# Refining a helical minibinder against a mycobacterial STAS domain protein

The target is a STAS domain-containing protein from Mycobacteriaceae. Its binding site is mostly helical, with contributions from a strand and nearby loops, and it mixes charged side chains with alanines and leucines. The binder is a helical miniprotein of 63 residues.

All structures and outcomes here are model predictions, so experiments might show different effects on binding.

Target sequence: MPAEVRACSRHLATVVSVRGEVTAADVDAVVEQVRRFVLPDTAFVLDLSRLTDVAPEGAALLTVIDDDCAAAGVEWALVSGPAAEALLDEPIRDRLLPLVKSVADALHDFADAMTTRRSLLLPMLKRSA

Starting binder sequence: SEERVYRFYYRRLQRYARRFKREHGREPTREELIRLAFESSSLEDALLIVMAYDYFKYYAARR

Structure prediction before any mutation:
């Protein structure tokens, strides 16, 4: 089954899922479809749990999204799956990708991060004043 | 959790380090990384980047 990209806007994040097969021939198209949903001022979830197969070139999906989110200051989370696990070898592991167990966990983490970020910063800003 | 927030910012710092290495042919020093963070981020993000760097380089290494 050819790769299918779906996007859904949630109140805390854009959730993009990729399902089916990602082949070497269609990796670039899949990457371009996914990356346009990396939006400023909203978090991003890449859900690969529904992939049935992925060529090694599919690692580009992980590296491009990681670079785009970092460049835009967008927090993101990765939901892996059986097929996508094969992509998580070295050097991809050196990137320390933000793996989570599920979309629901990602959304909880994003909400928690908003509160935690403020808590971490408050003492530092007080000291600098 | 605090570690998850620190991991997010640490990953951003690693990207700055990779870019520096591509441009200069060597790893950046801590001071160079901090300068890059403040040049490339808001004050709040740069502070969190520094905290994340210290967390992973200082405290995690002692465990």

The binder meets the target through its first and third helices. Each trial mutates the baseline, meaning the best design so far, and is compared with it.

## Trial 1: E2R

Binder Glu2, at the start of helix 1, rests against target Leu120. E2R reverses its charge.

The mutation is predicted to be neutral, and the baseline stays. Arg2 still touches Leu120, probably because either side chain can offer an aliphatic stem. The binder shifts, losing the hydrogen bond from its Tyr9 to target Arg117 and the contact of its Tyr10 with target Leu96.

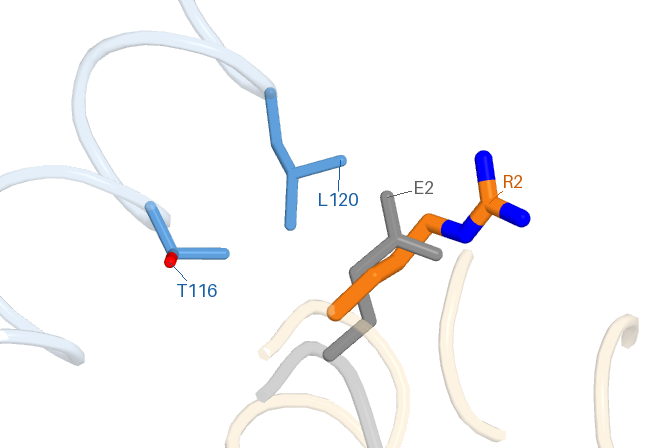
E2R near target Thr116 and Leu120, with the old side chain in gray, the new one in orange and target residues in blue. Here and below, any dashes link polar atoms that lie close in one sampled model; the description keeps to bonds found in a majority of the models.

## Trial 2: Y9D

Y9D puts a short acidic side chain in place of binder Tyr9, which hydrogen-bonds to target Arg117 from helix 1.

The calculation disfavors this change, and it is dropped. No reliable binding arrangement emerges, so there are no contacts to explain the result. Aspartate might seem a natural partner for arginine, but it may lack the reach and bulk of tyrosine.

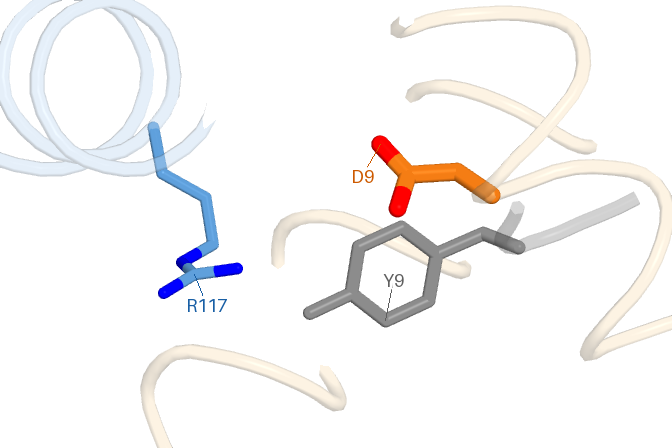
Y9D shown with target Arg117.

## Trial 3: R15Y

Further along helix 1, binder Arg15 lies against target Ala70. R15Y exchanges it for an aromatic residue.

The modelled interaction gets much stronger, and this design becomes the baseline. Tyr15 spreads across target Asp67, Ala70 and Ala71, while binder Arg12 also reaches Ala70. Alanines leave a shallow, nonpolar surface on a helix, which a flat ring probably covers better than a flexible, charged chain. Binder Tyr9 loses its hydrogen bond to target Arg117, suggesting that this bond is dispensable.

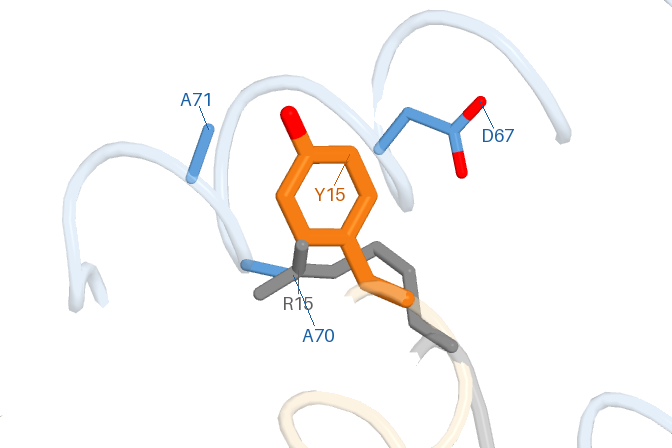
R15Y beside target Asp67, Ala70 and Ala71.

## Trial 4: R30K

Binder Arg30 sits in helix 2 and makes no lasting contact with the target. R30K keeps its positive charge.

The swap is predicted to be harmless but brings no gain, so it is not kept. Lys30 also stays clear of the target, which likely explains the indifference.

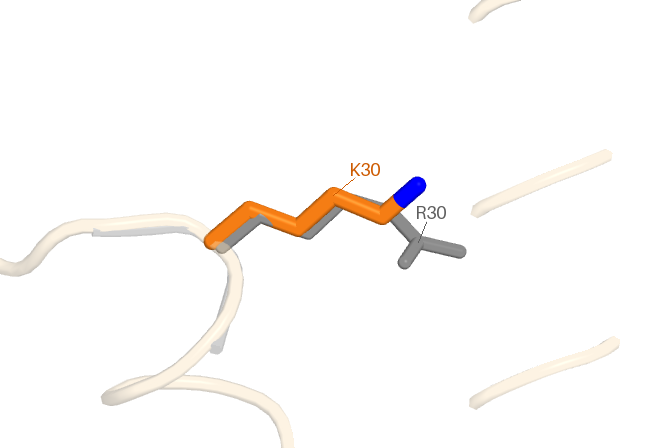
R30K, with no target residue near enough to draw.

## Trial 5: R4Y

R4Y replaces binder Arg4, which leans on target Asp109 and forms a salt bridge with it.

The computed effect is neutral, and Arg4 remains. Tyr4 hydrogen-bonds to target Glu75 and touches Glu75, Asp109 and Ala113. These contacts plausibly compensate for the lost ion pair, so a wider footprint need not mean a better design.

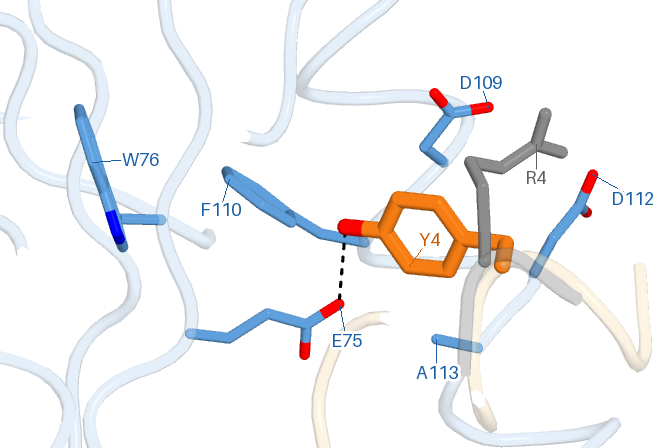
R4Y among target Glu75, Trp76, Asp109, Phe110, Asp112 and Ala113.

## Trial 6: E2R/F8L

E2R/F8L changes two positions in helix 1. Binder Glu2 touches target Leu120, and binder Phe8 sits against target Val74 and Glu75.

The pair is computed to be favorable, and both mutations enter the baseline. Arg2 keeps the Leu120 contact, while Leu8 touches only Glu75. A smaller residue may fit more easily beside this target loop. However, F8L is never tried alone and E2R was neutral on an earlier baseline, so the gain can be assigned only to the pair.

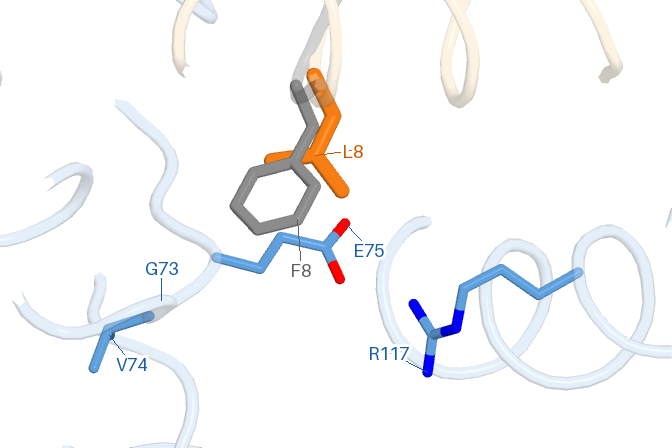
F8L with target Gly73, Val74, Glu75 and Arg117.

## Trial 7: S1H

Binder Ser1 precedes helix 1 and makes a backbone hydrogen bond to target Asp112. S1H places an imidazole ring there.

This mutation is predicted to be deleterious and is discarded. His1 only grazes target Asp112 and Thr116, and the hydrogen bond is gone. The larger side chain may keep the binder's terminus from settling close to the aspartate.

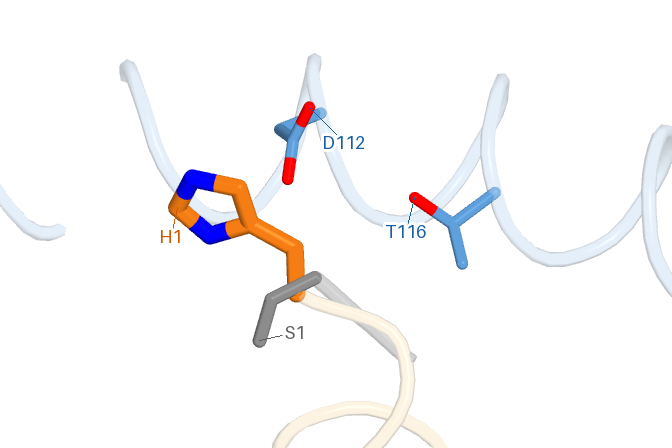
S1H next to target Asp112 and Thr116.

## Trial 8: R7F

In the baseline, binder Arg7 of helix 1 contacts Leu96 in a target loop. R7F makes this position hydrophobic.

The change is strongly disfavored by the calculation, so Arg7 stays. Phe7 meets target Leu96, Leu97 and Pro98, and binder Arg12 picks up target Gly73. Yet binder Arg11 loses contact with target Arg95, and binder Gln14 loses a hydrogen bond to the backbone of target Asp94. The ring may disturb how its neighbors meet the loop, although the contacts do not fully explain so large a penalty.

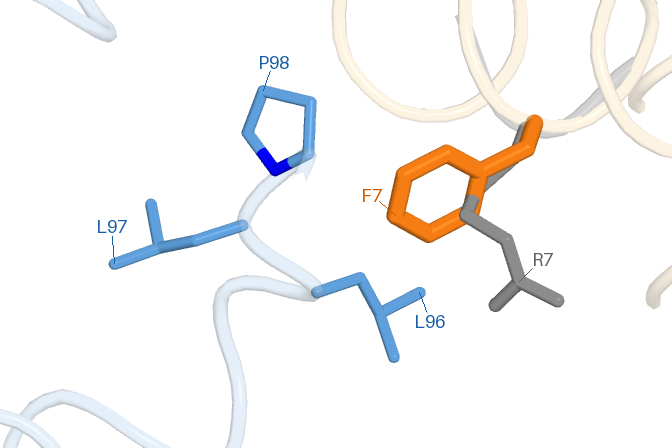
R7F against target Leu96, Leu97 and Pro98.

## Trial 9: R11S

Binder Arg11 forms a salt bridge with target Asp66, hydrogen-bonds to the backbone of Leu96, and lies along Arg95, Leu96 and Pro98. R11S shortens it to a small polar residue.

The modelled interaction gets weaker, and the baseline is unchanged. Ser11 makes only a hydrogen bond to Asp66. Elsewhere, binder Arg4 bonds to the backbone of target Leu99 and binder Leu8 reaches Pro98. These additions apparently cannot replace a long side chain that engages a target helix and loop at once.

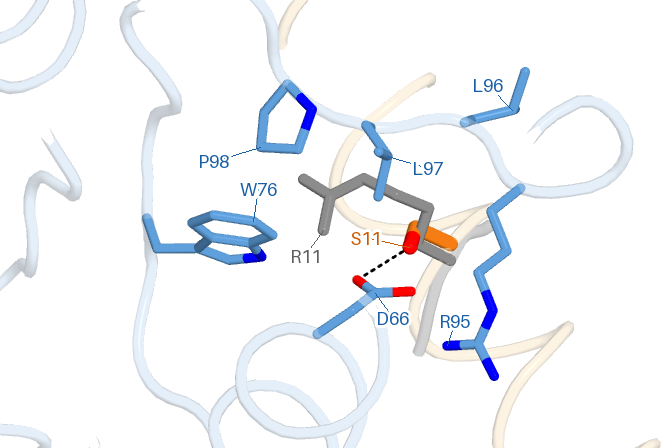
R11S with target Asp66, Trp76, Arg95, Leu96, Leu97 and Pro98.

## Trial 10: L8S

Binder Leu8 rests on target Glu75. L8S makes this helix 1 position smaller and polar.

The mutation is predicted to be beneficial and is carried forward. Ser8 scarcely reaches Glu75, and binder Val5 loses its contact with target Leu120, so added contacts do not explain the gain. Possibly a bulky, nonpolar group crowds the glutamate or shields it from water. That would also fit the earlier result involving F8L.

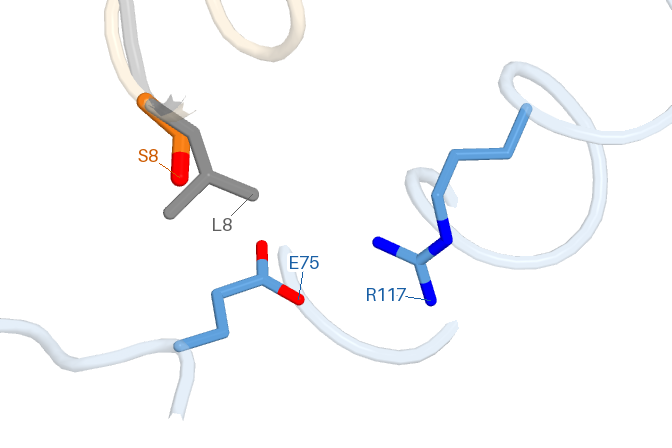
L8S near target Glu75 and Arg117.

## Trial 11: Y6L

Y6L trades the ring of binder Tyr6, which lies against target Leu120, for a branched aliphatic side chain.

The calculation shows no clear preference, and Tyr6 is retained. Leu6 touches the same leucine, suggesting that nonpolar surface matters more here than aromaticity or a hydroxyl group.

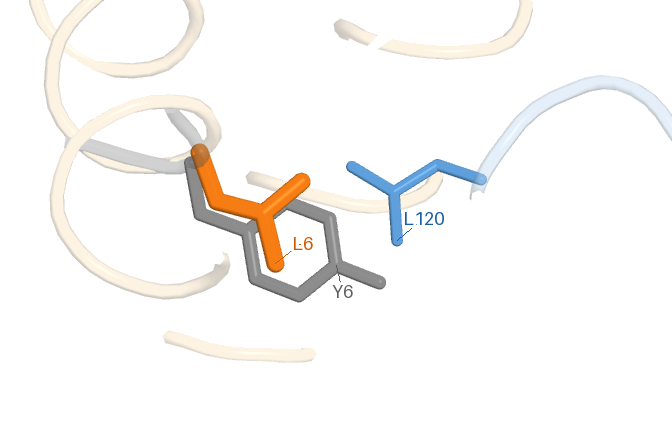
Y6L beside target Leu120.

## Trial 12: R18V

Binder Arg18, late in helix 1, forms salt bridges with target Asp66 and Asp67 but also lies near the positive charge of target Arg95. R18V substitutes a short, uncharged residue.

The result is computed to be highly unfavorable, and the mutation is set aside. Val18 has no persistent contact with the target. Attraction to the aspartates probably outweighs any repulsion from Arg95, and valine's low helix propensity may add to the cost.

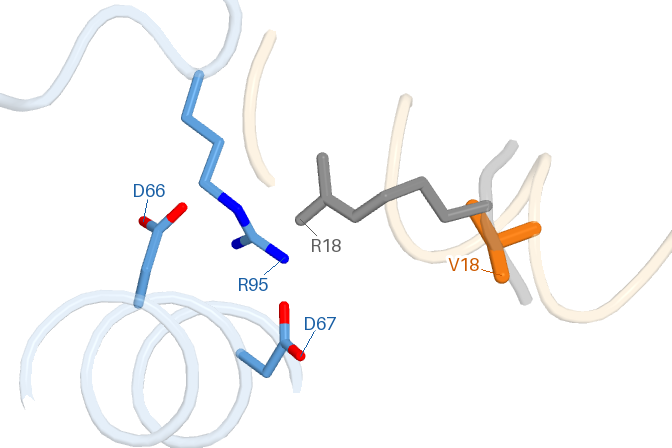
R18V with target Asp66, Asp67 and Arg95.

## Trial 13: R22E

R22E reverses the charge of binder Arg22, a helix 1 residue with no stable target contact.

The modelled interaction is essentially unchanged, so the baseline stands. Glu22 does not engage the target either. Although only about a turn beyond Arg18, this position seems too far from the target's aspartates for its charge to matter.

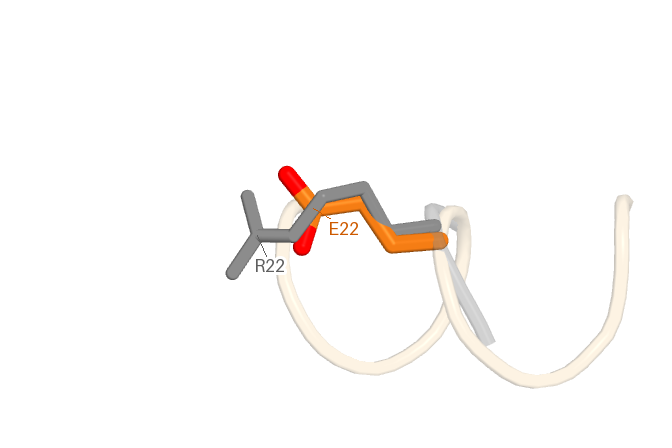
R22E, with no target residue within drawing range.

## Trial 14: K57E

Binder Lys57, in helix 3, has no regular partner on the target. K57E makes it acidic.

This reversal is predicted to be neutral and is not adopted. Glu57 likewise stays off the interface, where either charge is presumably accommodated by water.

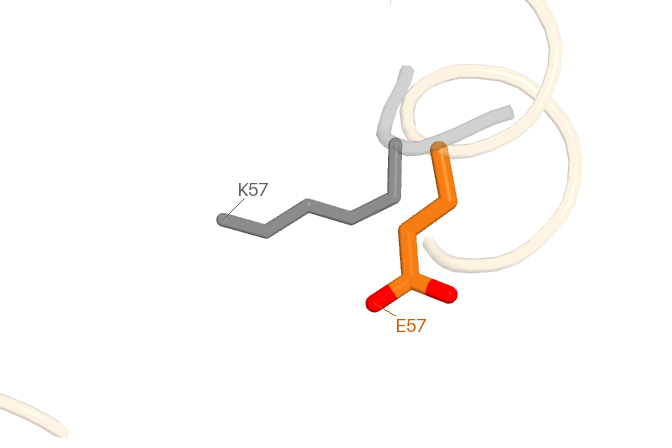
K57E, with no target residue close enough to show.

## Trial 15: Y15P

Binder Tyr15 covers target Asp67, Ala70 and Ala71. Y15P introduces proline at this point in helix 1.

The mutation is predicted to be very harmful, and Tyr15 stays. Pro15 touches only Ala70. Binder Arg12 loses its Ala70 contact, and binder Arg18 loses its salt bridge to target Asp66.

Around target Arg117, binder Tyr9 trades packing for a hydrogen bond, and binder Glu44 and Asp45 form salt bridges, without rescuing the design. Proline lacks a backbone amide hydrogen, so it probably distorts the helix as well as removing the aromatic cover.

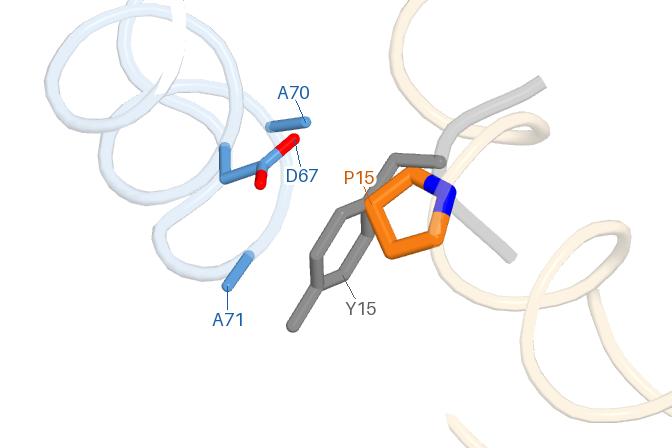
Y15P facing target Asp67, Ala70 and Ala71.

## Trial 16: Y15Q

Y15Q replaces binder Tyr15, again lying over target Asp67, Ala70 and Ala71, with a flexible polar residue.

Here the modelled interaction gets much weaker, and the change is rejected. Gln15 hydrogen-bonds to the side chain and backbone of target Asp66 and touches Asp66 and Ala70, but leaves Asp67 and Ala71. Glutamine is comfortable in helices, so lost coverage is the likelier cause. Tyrosine outperforms arginine, proline and glutamine here, and it alone spans the whole patch.

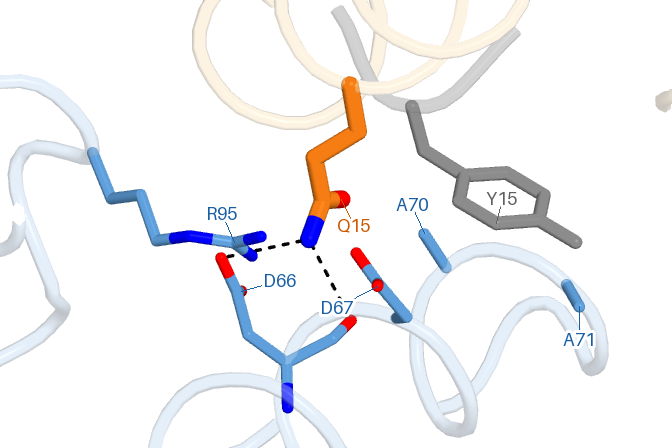
Y15Q with target Asp66, Asp67, Ala70, Ala71 and Arg95.

## The resulting design

The best design comes from trial 10 and carries E2R/F8S/R15Y relative to the start. The calculation strongly favors it over the starting binder and models its interface with confidence.

Final binder sequence: SRERVYRSYYRRLQYYARRFKREHGREPTREELIRLAFESSSLEDALLIVMAYDYFKYYAARR

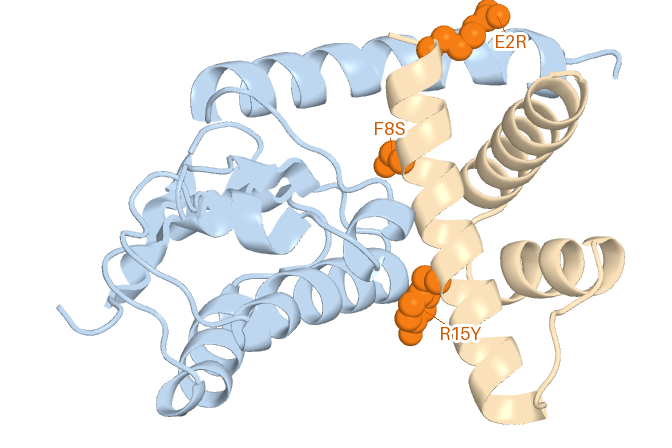
The final complex, with the target in pale blue, the binder in pale orange and side chains that differ from the start as orange spheres.

## What this target wants from a binder

The predictions favor an intact first helix with an aromatic residue at binder position 15, covering target Asp67, Ala70 and Ala71. They also favor long, positive side chains nearby: binder Arg11 links target Asp66 to the loop around Leu96, and binder Arg18 pairs with Asp66 and Asp67. Arginine is preferred to phenylalanine at position 7, and small, polar serine is preferred at positions 1 and 8.

At the other end of the site, binder Tyr6, Leu47, Leu48 and Met51 gather on the nonpolar patch formed by target Leu120, Leu121 and Met124. Leucine serves about as well at position 6, while the helix 3 contacts remain untested. Binder positions 2, 4, 22, 30 and 57 tolerate the substitutions tried.

The calculations argue against shortening binder Arg11 or Arg18, placing proline or glutamine at position 15, and putting aspartate in place of Tyr9. They also caution against choosing a residue just because it touches more of the target, since phenylalanine at position 7 widens its own contacts and is still predicted to weaken binding sharply.